User: The target is an HPt domain-containing protein from Planctomycetota: MEFNINPNHQQQPTNRLVSTYSGDPEIHDLVVEFVREMPHRVRLANEAFMRGDRLRLQFWAHQMHGGAGGYGFLEISKKAAILEKTISTNQPLENIFQALLVVTNLCERASAN

The starting antibody Fv, numbered sequentially along each chain, is: VH: EVQLVESGGGLVQPKGSLKLSCAASGFTFSIYIMNWVRQAPGKGLEWVARIYNKPFDYVTYYADSVKDRFTISRDDSQSMLYLQMNNLKTEDTAMYYCVRQGKQYWGQGTSVTVSS VL: DIQMTQSPASLSASVGETVTITCRASGNIDNWLAWFQQKQGKSPQLLVYNANNLADGVPSRFSGSGSGTQYSLKINSLQPEDFGSYYCQHKEMDRTTFGGGTKLEIK

Structure prediction before any mutation:
Amino acid sequence: MEFNINPNHQQQPTNRLVSTYSGDPEIHDLVVEFVREMPHRVRLANEAFMRGDRLRLQFWAHQMHGGAGGYGFLEISKKAAILEKTISTNQPLENIFQALLVVTNLCERASAN
Amino acid sequence: EVQLVESGGGLVQPKGSLKLSCAASGFTFSIYIMNWVRQAPGKGLEWVARIYNKPFDYVTYYADSVKDRFTISRDDSQSMLYLQMNNLKTEDTAMYYCVRQGKQYWGQGTSVTVSS
Amino acid sequence: DIQMTQSPASLSASVGETVTITCRASGNIDNWLAWFQQKQGKSPQLLVYNANNLADGVPSRFSGSGSGTQYSLKINSLQPEDFGSYYCQHKEMDRTTFGGGTKLEIK
Repeated sequence: MEFNINPNHQQQPTNRLVSTYSGDPEIHDLVVEFVREMPHRVRLANEAFMRGDRLRLQFWAHQMHGGAGGYGFLEISKKAAILEKTISTNQPLENIFQALLVVTNLCERASAN
Repeated sequence: EVQLVESGGGLVQPKGSLKLSCAASGFTFSIYIMNWVRQAPGKGLEWVARIYNKPFDYVTYYADSVKDRFTISRDDSQSMLYLQMNNLKTEDTAMYYCVRQGKQYWGQGTSVTVSS
Repeated sequence: DIQMTQSPASLSASVGETVTITCRASGNIDNWLAWFQQKQGKSPQLLVYNANNLADGVPSRFSGSGSGTQYSLKINSLQPEDFGSYYCQHKEMDRTTFGGGTKLEIK
């Protein structure tokens, strides 16, 4: 069975989440650094979840809500706010995990360009 | 023109206190994460402290060597970065640099000497 | 915590020679590494970021390379203005770590 390779697929990725500040020369370098920090931020969130540390995960979600919004990732910011509320209202662990997965999947798609 | 101008260094006795300031100009200070880095005479670079900006609730981090003795803070309305240094030790003797994170820029430094 | 081991600690070379300075991280840092030059009496200046990207205004005789835990700064055709100290830097969310430095002396 042969794979059907689309030669244009890599030039226009459909899952990339681009900052609304990608064209702002003052902010762009900050967006680049924020995106490069994203794997470490995701690791910290997953560690907090695995340890059952709800307060640490809630603080993480709060900071992601503000920080992602500040660097032009509005969808990440919105989903982080939902995660924060899910934790603060003591919803079941399964609901918190699903909200966390939504945020972390978006974080993995983040791009400065 | 980007400028970072450190001040407040000087000679201080062990267990004393000193507050360093860094005046920023030529850029939007409030969007940048800020750091202090030091260099003892004839030695290498050692990171001291970091303060995030408002979207991250101004969270701070410190090197183990200065934790609980030093406090980093900022005043975004005046574009100022600070380092409060308490219970100073001779090993804190260094040039202290104010450092903008991201598009990195380093000040010229202010000298701190801790000696009896 | 990631430790950065930089070598050599000092190096002498002649104008026109090529030198290489290395940094080893105690764990995978995924190209999160910068190189700085510090001339005597001056503050450090960025040379390379993200392991292999030259900063604006840096001569093309400088280059960075590496991956995983092993990284290098290469200076081709040394010039008199290249002498000084060189540092690698790795940054995490909650800390920054510098290599121990390399003093480059021009013969």

Expert: All structures and binding effects here are predictions and may be mistaken.

User: What do VH Thr28→Asp and VH Lys103→Asn do together?

Expert: Predicted affinity decreases sharply, so the starting design remains the current lead. In CDR-H1, Thr28 hydrogen-bonds to target Glu26, while Lys103 in CDR-H3 grazes target Asp29. The variant cannot be placed reliably, but adding negative charge and removing positive charge plausibly suits this acidic patch poorly.

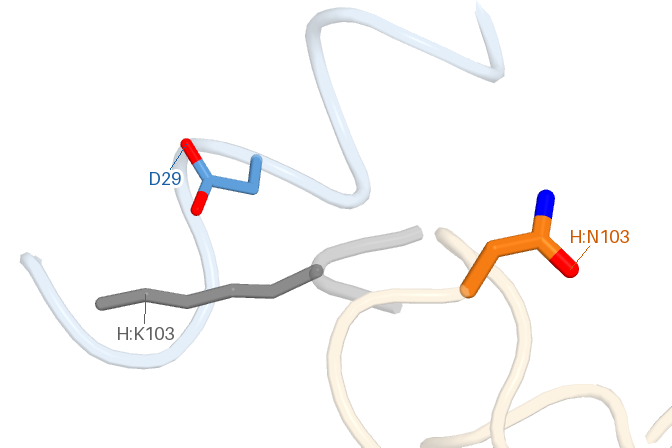
VH Lys103→Asn near target Asp29, overlaid on the earlier pose, with old side chains gray, new ones orange and target residues blue. Only one of the repeated predictions is pictured each time, with dashes for its possible hydrogen bonds; some don't hold up in repeat predictions, and the text doesn't count them.

User: How about VH Gly102→Thr with VL Asn31→Asp?

Expert: This pair is predicted to boost binding and becomes the current lead. VH Gly102 offers only a backbone hydrogen bond to target Glu33; threonine, with its hydroxyl and methyl, both bonds to Glu33 and packs against Asp29, Leu30 and Glu33. VL position 31 loses its backbone bond to target Arg36, while VH Lys103 gains a salt bridge to target Asp29. Fuller packing may help, though neither change is isolated.

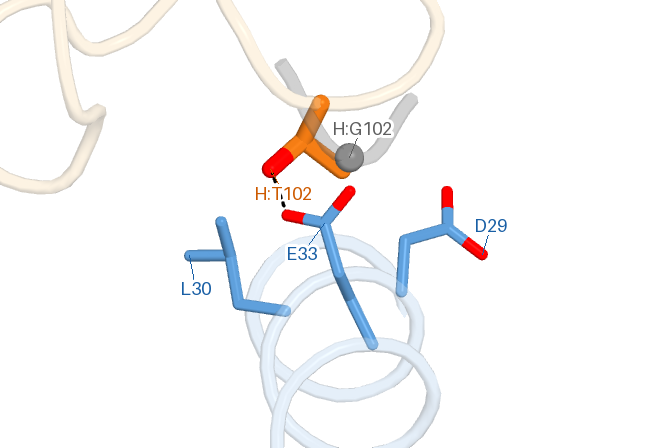
VH Gly102→Thr with target Asp29, Leu30 and Glu33.

User: And VL Ala55→Lys, Lys91→Arg and Thr96→Ala?

Expert: Predicted affinity increases, and all three carry forward into the current lead. In CDR-L3, Lys91 pairs with target Glu33, whereas arginine's broader charged group bridges both Glu33 and Glu37. VL Asp30 also gains a salt bridge to target Arg43. VL positions 55 and 96 make no lasting contact, so arginine is the likeliest contributor, though unproven.

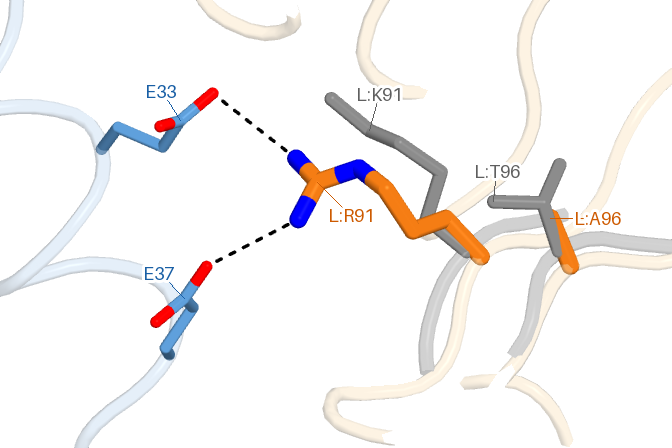
VL Lys91→Arg and Thr96→Ala with target Glu33 and Glu37, the old binder overlaid on the new pose.

User: What happens with VH Phe27→Lys?

Expert: It scores far below the current lead. Phe27 only brushes target Glu26, and lysine finds no partner. VH Thr28 loses its backbone bond to Glu26, and VL Glu92 its bond to target His40. The aromatic ring may support the shape of CDR-H1.

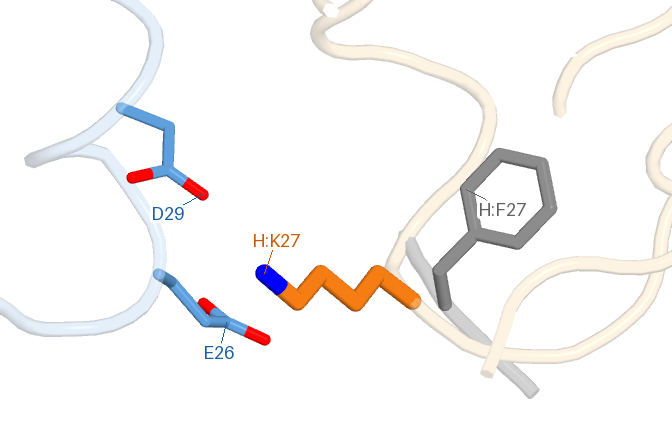
VH Phe27→Lys with target Glu26 and Asp29.

User: What about VH Tyr32→Phe, VH Asn53→Met and VL Asn53→His?

Expert: Together they are predicted to diminish binding greatly. VH Phe32 keeps tyrosine's packing on target Leu30 and adds Glu26, while VL position 53 stays out of contact. In CDR-H2, Met53 replaces a hydrogen bond to target Tyr71 with packing alone, a possible cost.

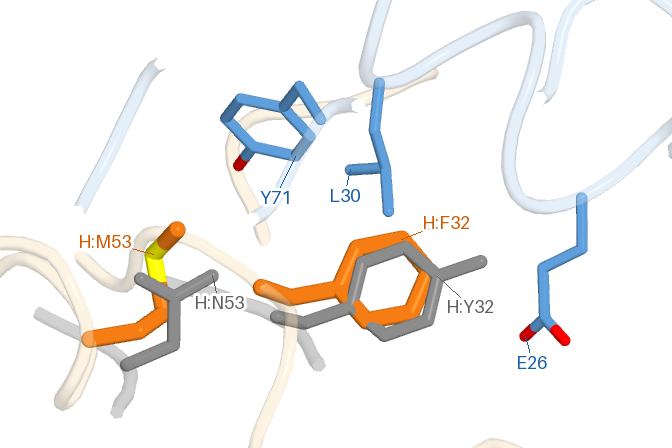
VH Tyr32→Phe and Asn53→Met with target Glu26, Leu30 and Tyr71.

User: How does VL Asn50→Ser fare?

Expert: Predicted affinity decreases steeply. Asn50 in CDR-L2 rests against target Arg36, which the shorter serine hardly reaches. New contacts from VL Tyr49 to target Arg36 and VL Asp30 to target His40 apparently fail to compensate.

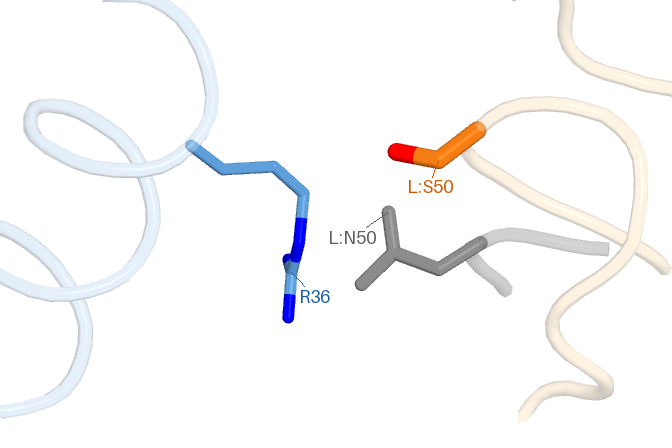
VL Asn50→Ser with target Arg36.

User: And VL Asp31→Met, in CDR-L1?

Expert: The design scores well below the current lead. Neither residue touches the target consistently, so the contacts leave this unexplained.

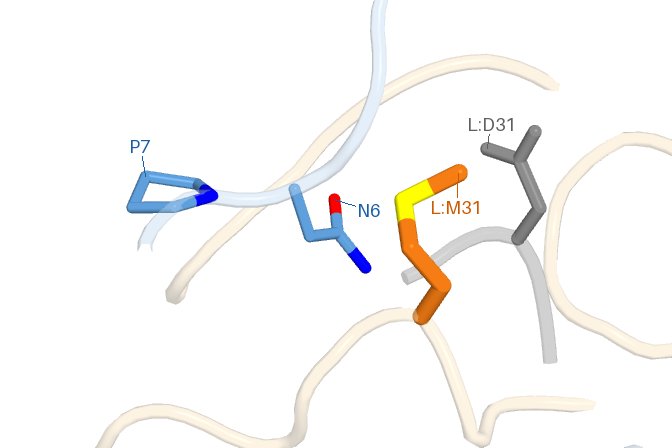
VL Asp31→Met with target Asn6 and Pro7.

User: What follows from VH Asp57→Asn, VH Val59→Ile and VL Arg91→His?

Expert: A large decrease in predicted affinity. VH Ile59 packs more fully than valine against target Phe59, but VH Asn57 drops aspartate's hydrogen bond to target His62. VL His91, shorter and mostly neutral, forfeits the salt bridges to target Glu33 and Glu37. Either loss could matter.

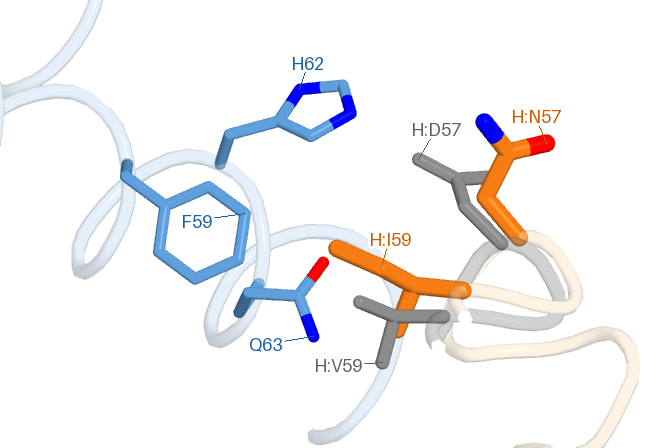
VH Val59→Ile and Asp57→Asn with target Phe59, His62 and Gln63.

User: Consider VH Thr102→Ala, VL Asn50→Tyr and VL Arg91→Leu.

Expert: That design scores far below the current lead. The antibody docks differently: VH Ala102 meets target Arg51, VL Leu91 meets target Met50, and VL Tyr50 leaves target Arg36 for Arg43, Asn46 and Glu108. Removing two polar partners of target Glu33 may undo the original pose.

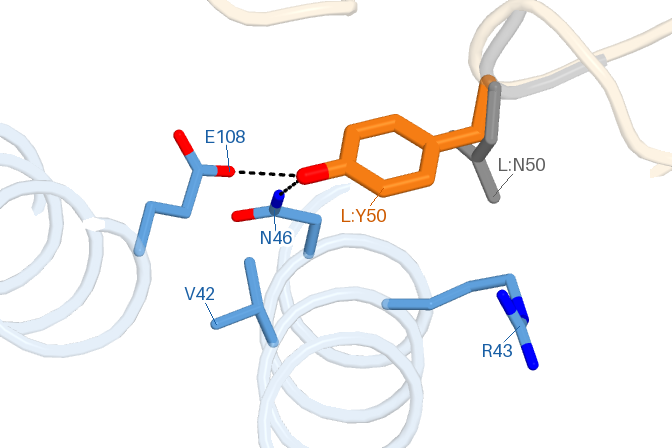
VL Asn50→Tyr with target Val42, Arg43, Asn46 and Glu108, the old binder overlaid on the new pose.

User: How about VH Tyr32→Phe, VH Phe56→Thr and VL Glu92→Ile?

Expert: These are predicted to diminish binding severely. No dependable pose emerges. In the current lead, VH Tyr32 touches target Leu30, VL Glu92 bonds to target His40, and VH Phe56 nestles among target Phe34, Arg41, Gln63, Gly67 and Tyr71. Threonine is probably too small to fill that space.

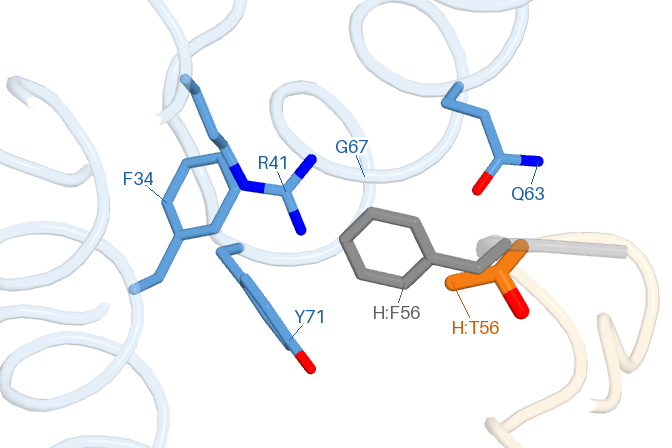
VH Phe56→Thr overlaid on the earlier pose, with target Phe34, Arg41, Gln63, Gly67 and Tyr71.

User: And VH Asp57→Thr with VL Asn52→Lys?

Expert: Predicted affinity decreases. VH position 57 switches its hydrogen bond from target His62 to Gln63, perhaps a poorer exchange. VL position 52 has no stable contact either way.

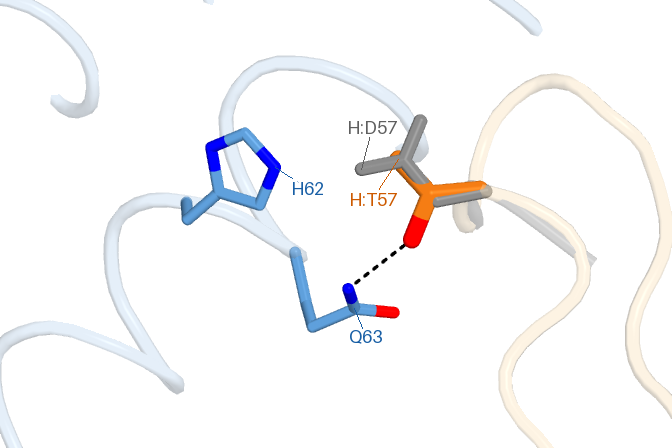
VH Asp57→Thr with target His62 and Gln63.

User: What if VH Thr102→Gly, VL Asp31→Asn and VL Arg91→Lys restore those starting residues?

Expert: The result scores far below the current lead. VH Gly102 only skims target Asp29, Leu30 and Glu33, VL Lys91 bridges Glu33 but not Glu37, and VL Asn31 grazes target Arg36. Salt bridges to target Asp29 and Arg43 also vanish, although some hydrogen bonds return. This supports the three replaced residues as a group.

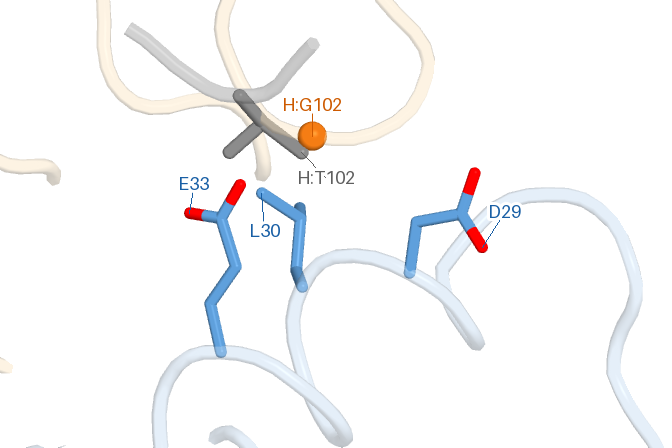
VH Thr102→Gly with target Asp29, Leu30 and Glu33.

User: What does VH Ile31→Arg do?

Expert: It is predicted to diminish binding. Isoleucine packs against target Glu26 and Leu30; arginine forms a salt bridge with Glu26 and packs against Ile27 and Leu30. VH Val59 gains packing on target Phe59, but VH Asn53 loses its bond to target Tyr71. A compact hydrophobic side chain may fit better here.

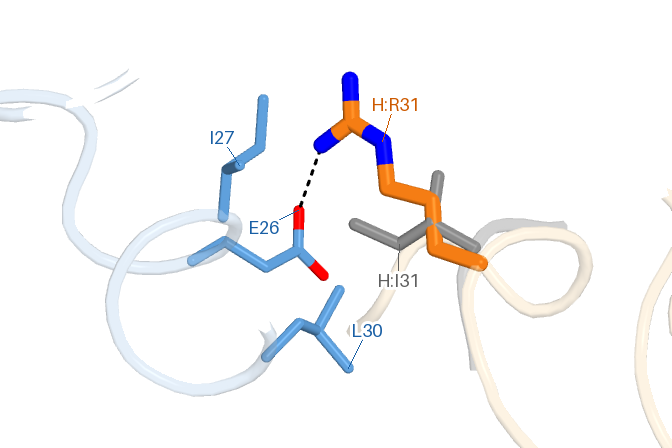
VH Ile31→Arg with target Glu26, Ile27 and Leu30.

User: And VH Pro55→Thr with VL Asn50→Thr?

Expert: Predicted affinity decreases markedly. VH Pro55 lies against target Gly70 and shares a backbone hydrogen bond with Gly67; threonine keeps only glancing contacts, perhaps because proline's rigidity shapes the loop. VL Thr50, like serine, scarcely reaches target Arg36.

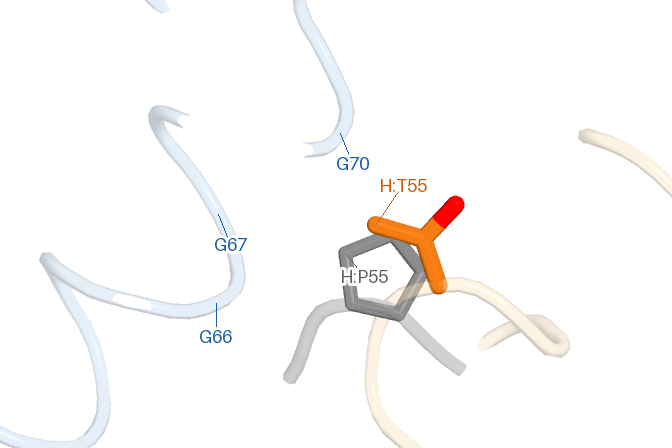
VH Pro55→Thr with target Gly66, Gly67 and Gly70.

User: How does VH Phe56→Trp compare?

Expert: It scores about level with the current lead, which stays. Tryptophan packs against the same target residues, suggesting room for either aromatic. VL Asp30 gains a bond to target His40, while VH Asn53 loses one to target Tyr71.

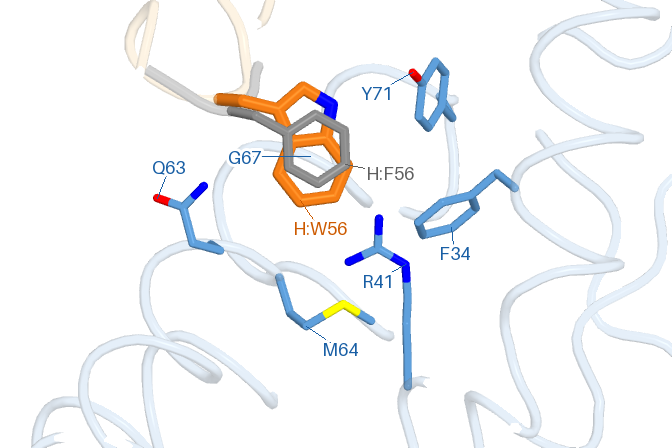
VH Phe56→Trp with target Phe34, Arg41, Gln63, Met64, Gly67 and Tyr71.

User: What about VH Thr28→Ser, Ile31→Val and Tyr32→Phe?

Expert: The trio is predicted to diminish binding substantially. Ser28 preserves the hydrogen bonds to target Glu26, Val31 trades Glu26 for Ile27, and Phe32 adds Glu26; both still touch target Leu30. These similar contacts offer little explanation. Every design with VH Phe32 scores poorly, but that change never appears alone.

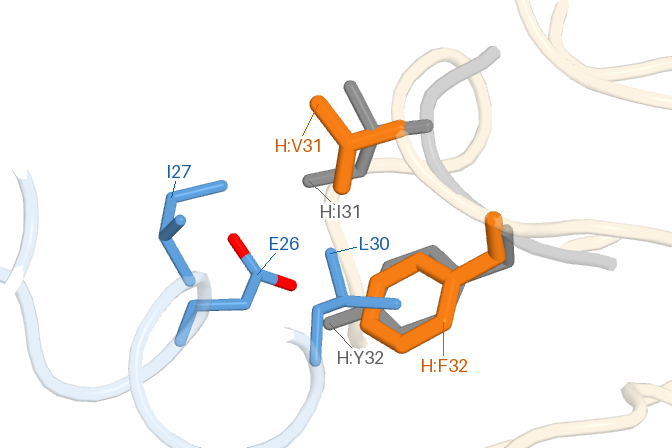
VH Ile31→Val and Tyr32→Phe with target Glu26, Ile27 and Leu30.

User: And VH Tyr32→Arg?

Expert: Predicted affinity increases, making this the current lead. Arginine keeps tyrosine's packing on target Leu30, adds a salt bridge to Asp29 and bonds to the Glu26 backbone. VH Thr102 now bonds to target Asp29, VH Lys103 to the target Pro25 backbone, and VL Asp31 to target Arg36. A long, positive side chain seems to suit this acidic patch, despite lost bonds from the VH Thr28 backbone and VH Asp57.

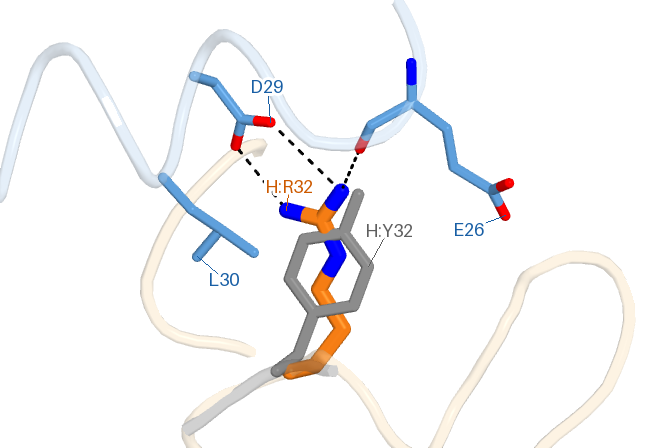
VH Tyr32→Arg with target Glu26, Asp29 and Leu30.

User: What do VH Phe56→Thr, Asp57→Gly and Lys103→Arg do?

Expert: They score far below the current lead. The pose shifts, and Thr56 merely brushes target Gly66 and Gly67, abandoning the aromatic packing. Gly57 loses aspartate's light contacts, and Arg103 lacks lysine's bonds to target Asp29 and Pro25. The lost ring is a plausible cause, though not isolated.

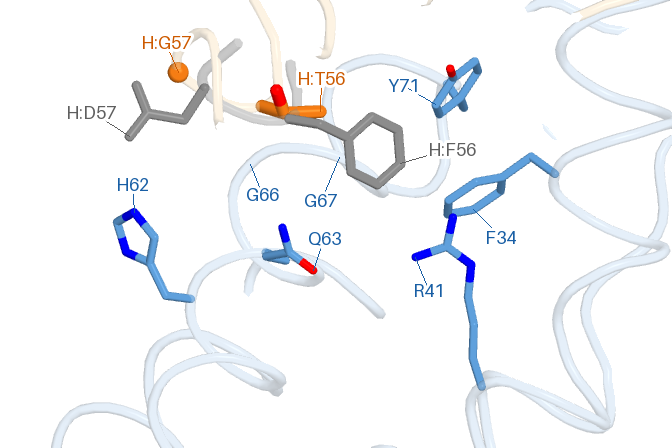
VH Phe56→Thr and Asp57→Gly with target Phe34, Arg41, His62, Gln63, Gly66, Gly67 and Tyr71.

User: Which design is best overall, and what does this target want?

Expert: The best carries VH Tyr32→Arg and Gly102→Thr with VL Asn31→Asp, Ala55→Lys, Lys91→Arg and Thr96→Ala. It scores far above the start, with a confidently predicted interface: VH: EVQLVESGGGLVQPKGSLKLSCAASGFTFSIRIMNWVRQAPGKGLEWVARIYNKPFDYVTYYADSVKDRFTISRDDSQSMLYLQMNNLKTEDTAMYYCVRQTKQYWGQGTSVTVSS VL: DIQMTQSPASLSASVGETVTITCRASGNIDDWLAWFQQKQGKSPQLLVYNANNLKDGVPSRFSGSGSGTQYSLKINSLQPEDFGSYYCQHREMDRATFGGGTKLEIK

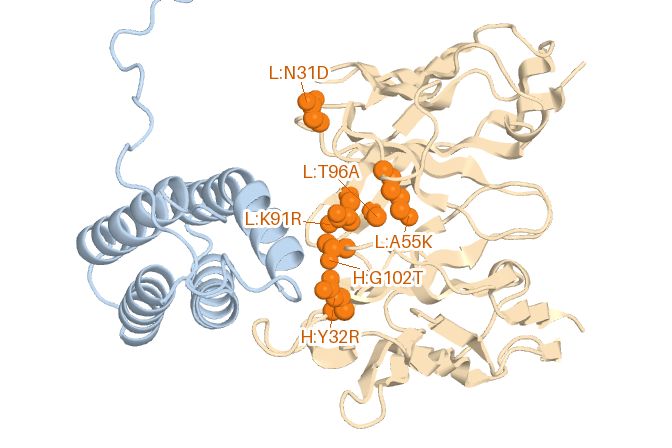
The final complex, target pale blue and binder pale orange, with side chains that differ from the start as orange spheres.

The predictions favor positive and hydrogen-bonding side chains along the target's acidic helix face: VH Arg32 and Lys103 at Asp29, VH Thr102 between Asp29 and Glu33, and VL Arg91 at Glu33. Of these, only Arg32 is supported by a single change. They also favor an aromatic at VH position 56 against target Phe34 and Tyr71, VH Pro55 beside the target's glycines, and VH Ile31 on target Leu30. The target's basic residues are met by VL Asn50 and Asp31 at Arg36, and VL Asp30 at Arg43.

The predictions argue against shrinking VL Asn50 or VH Phe56, removing the charge at VL position 91, or adding positive charge indiscriminately, as at VH positions 27 and 31. Even residues with little direct contact, such as VH Phe27 and VL Asp31, appear worth keeping.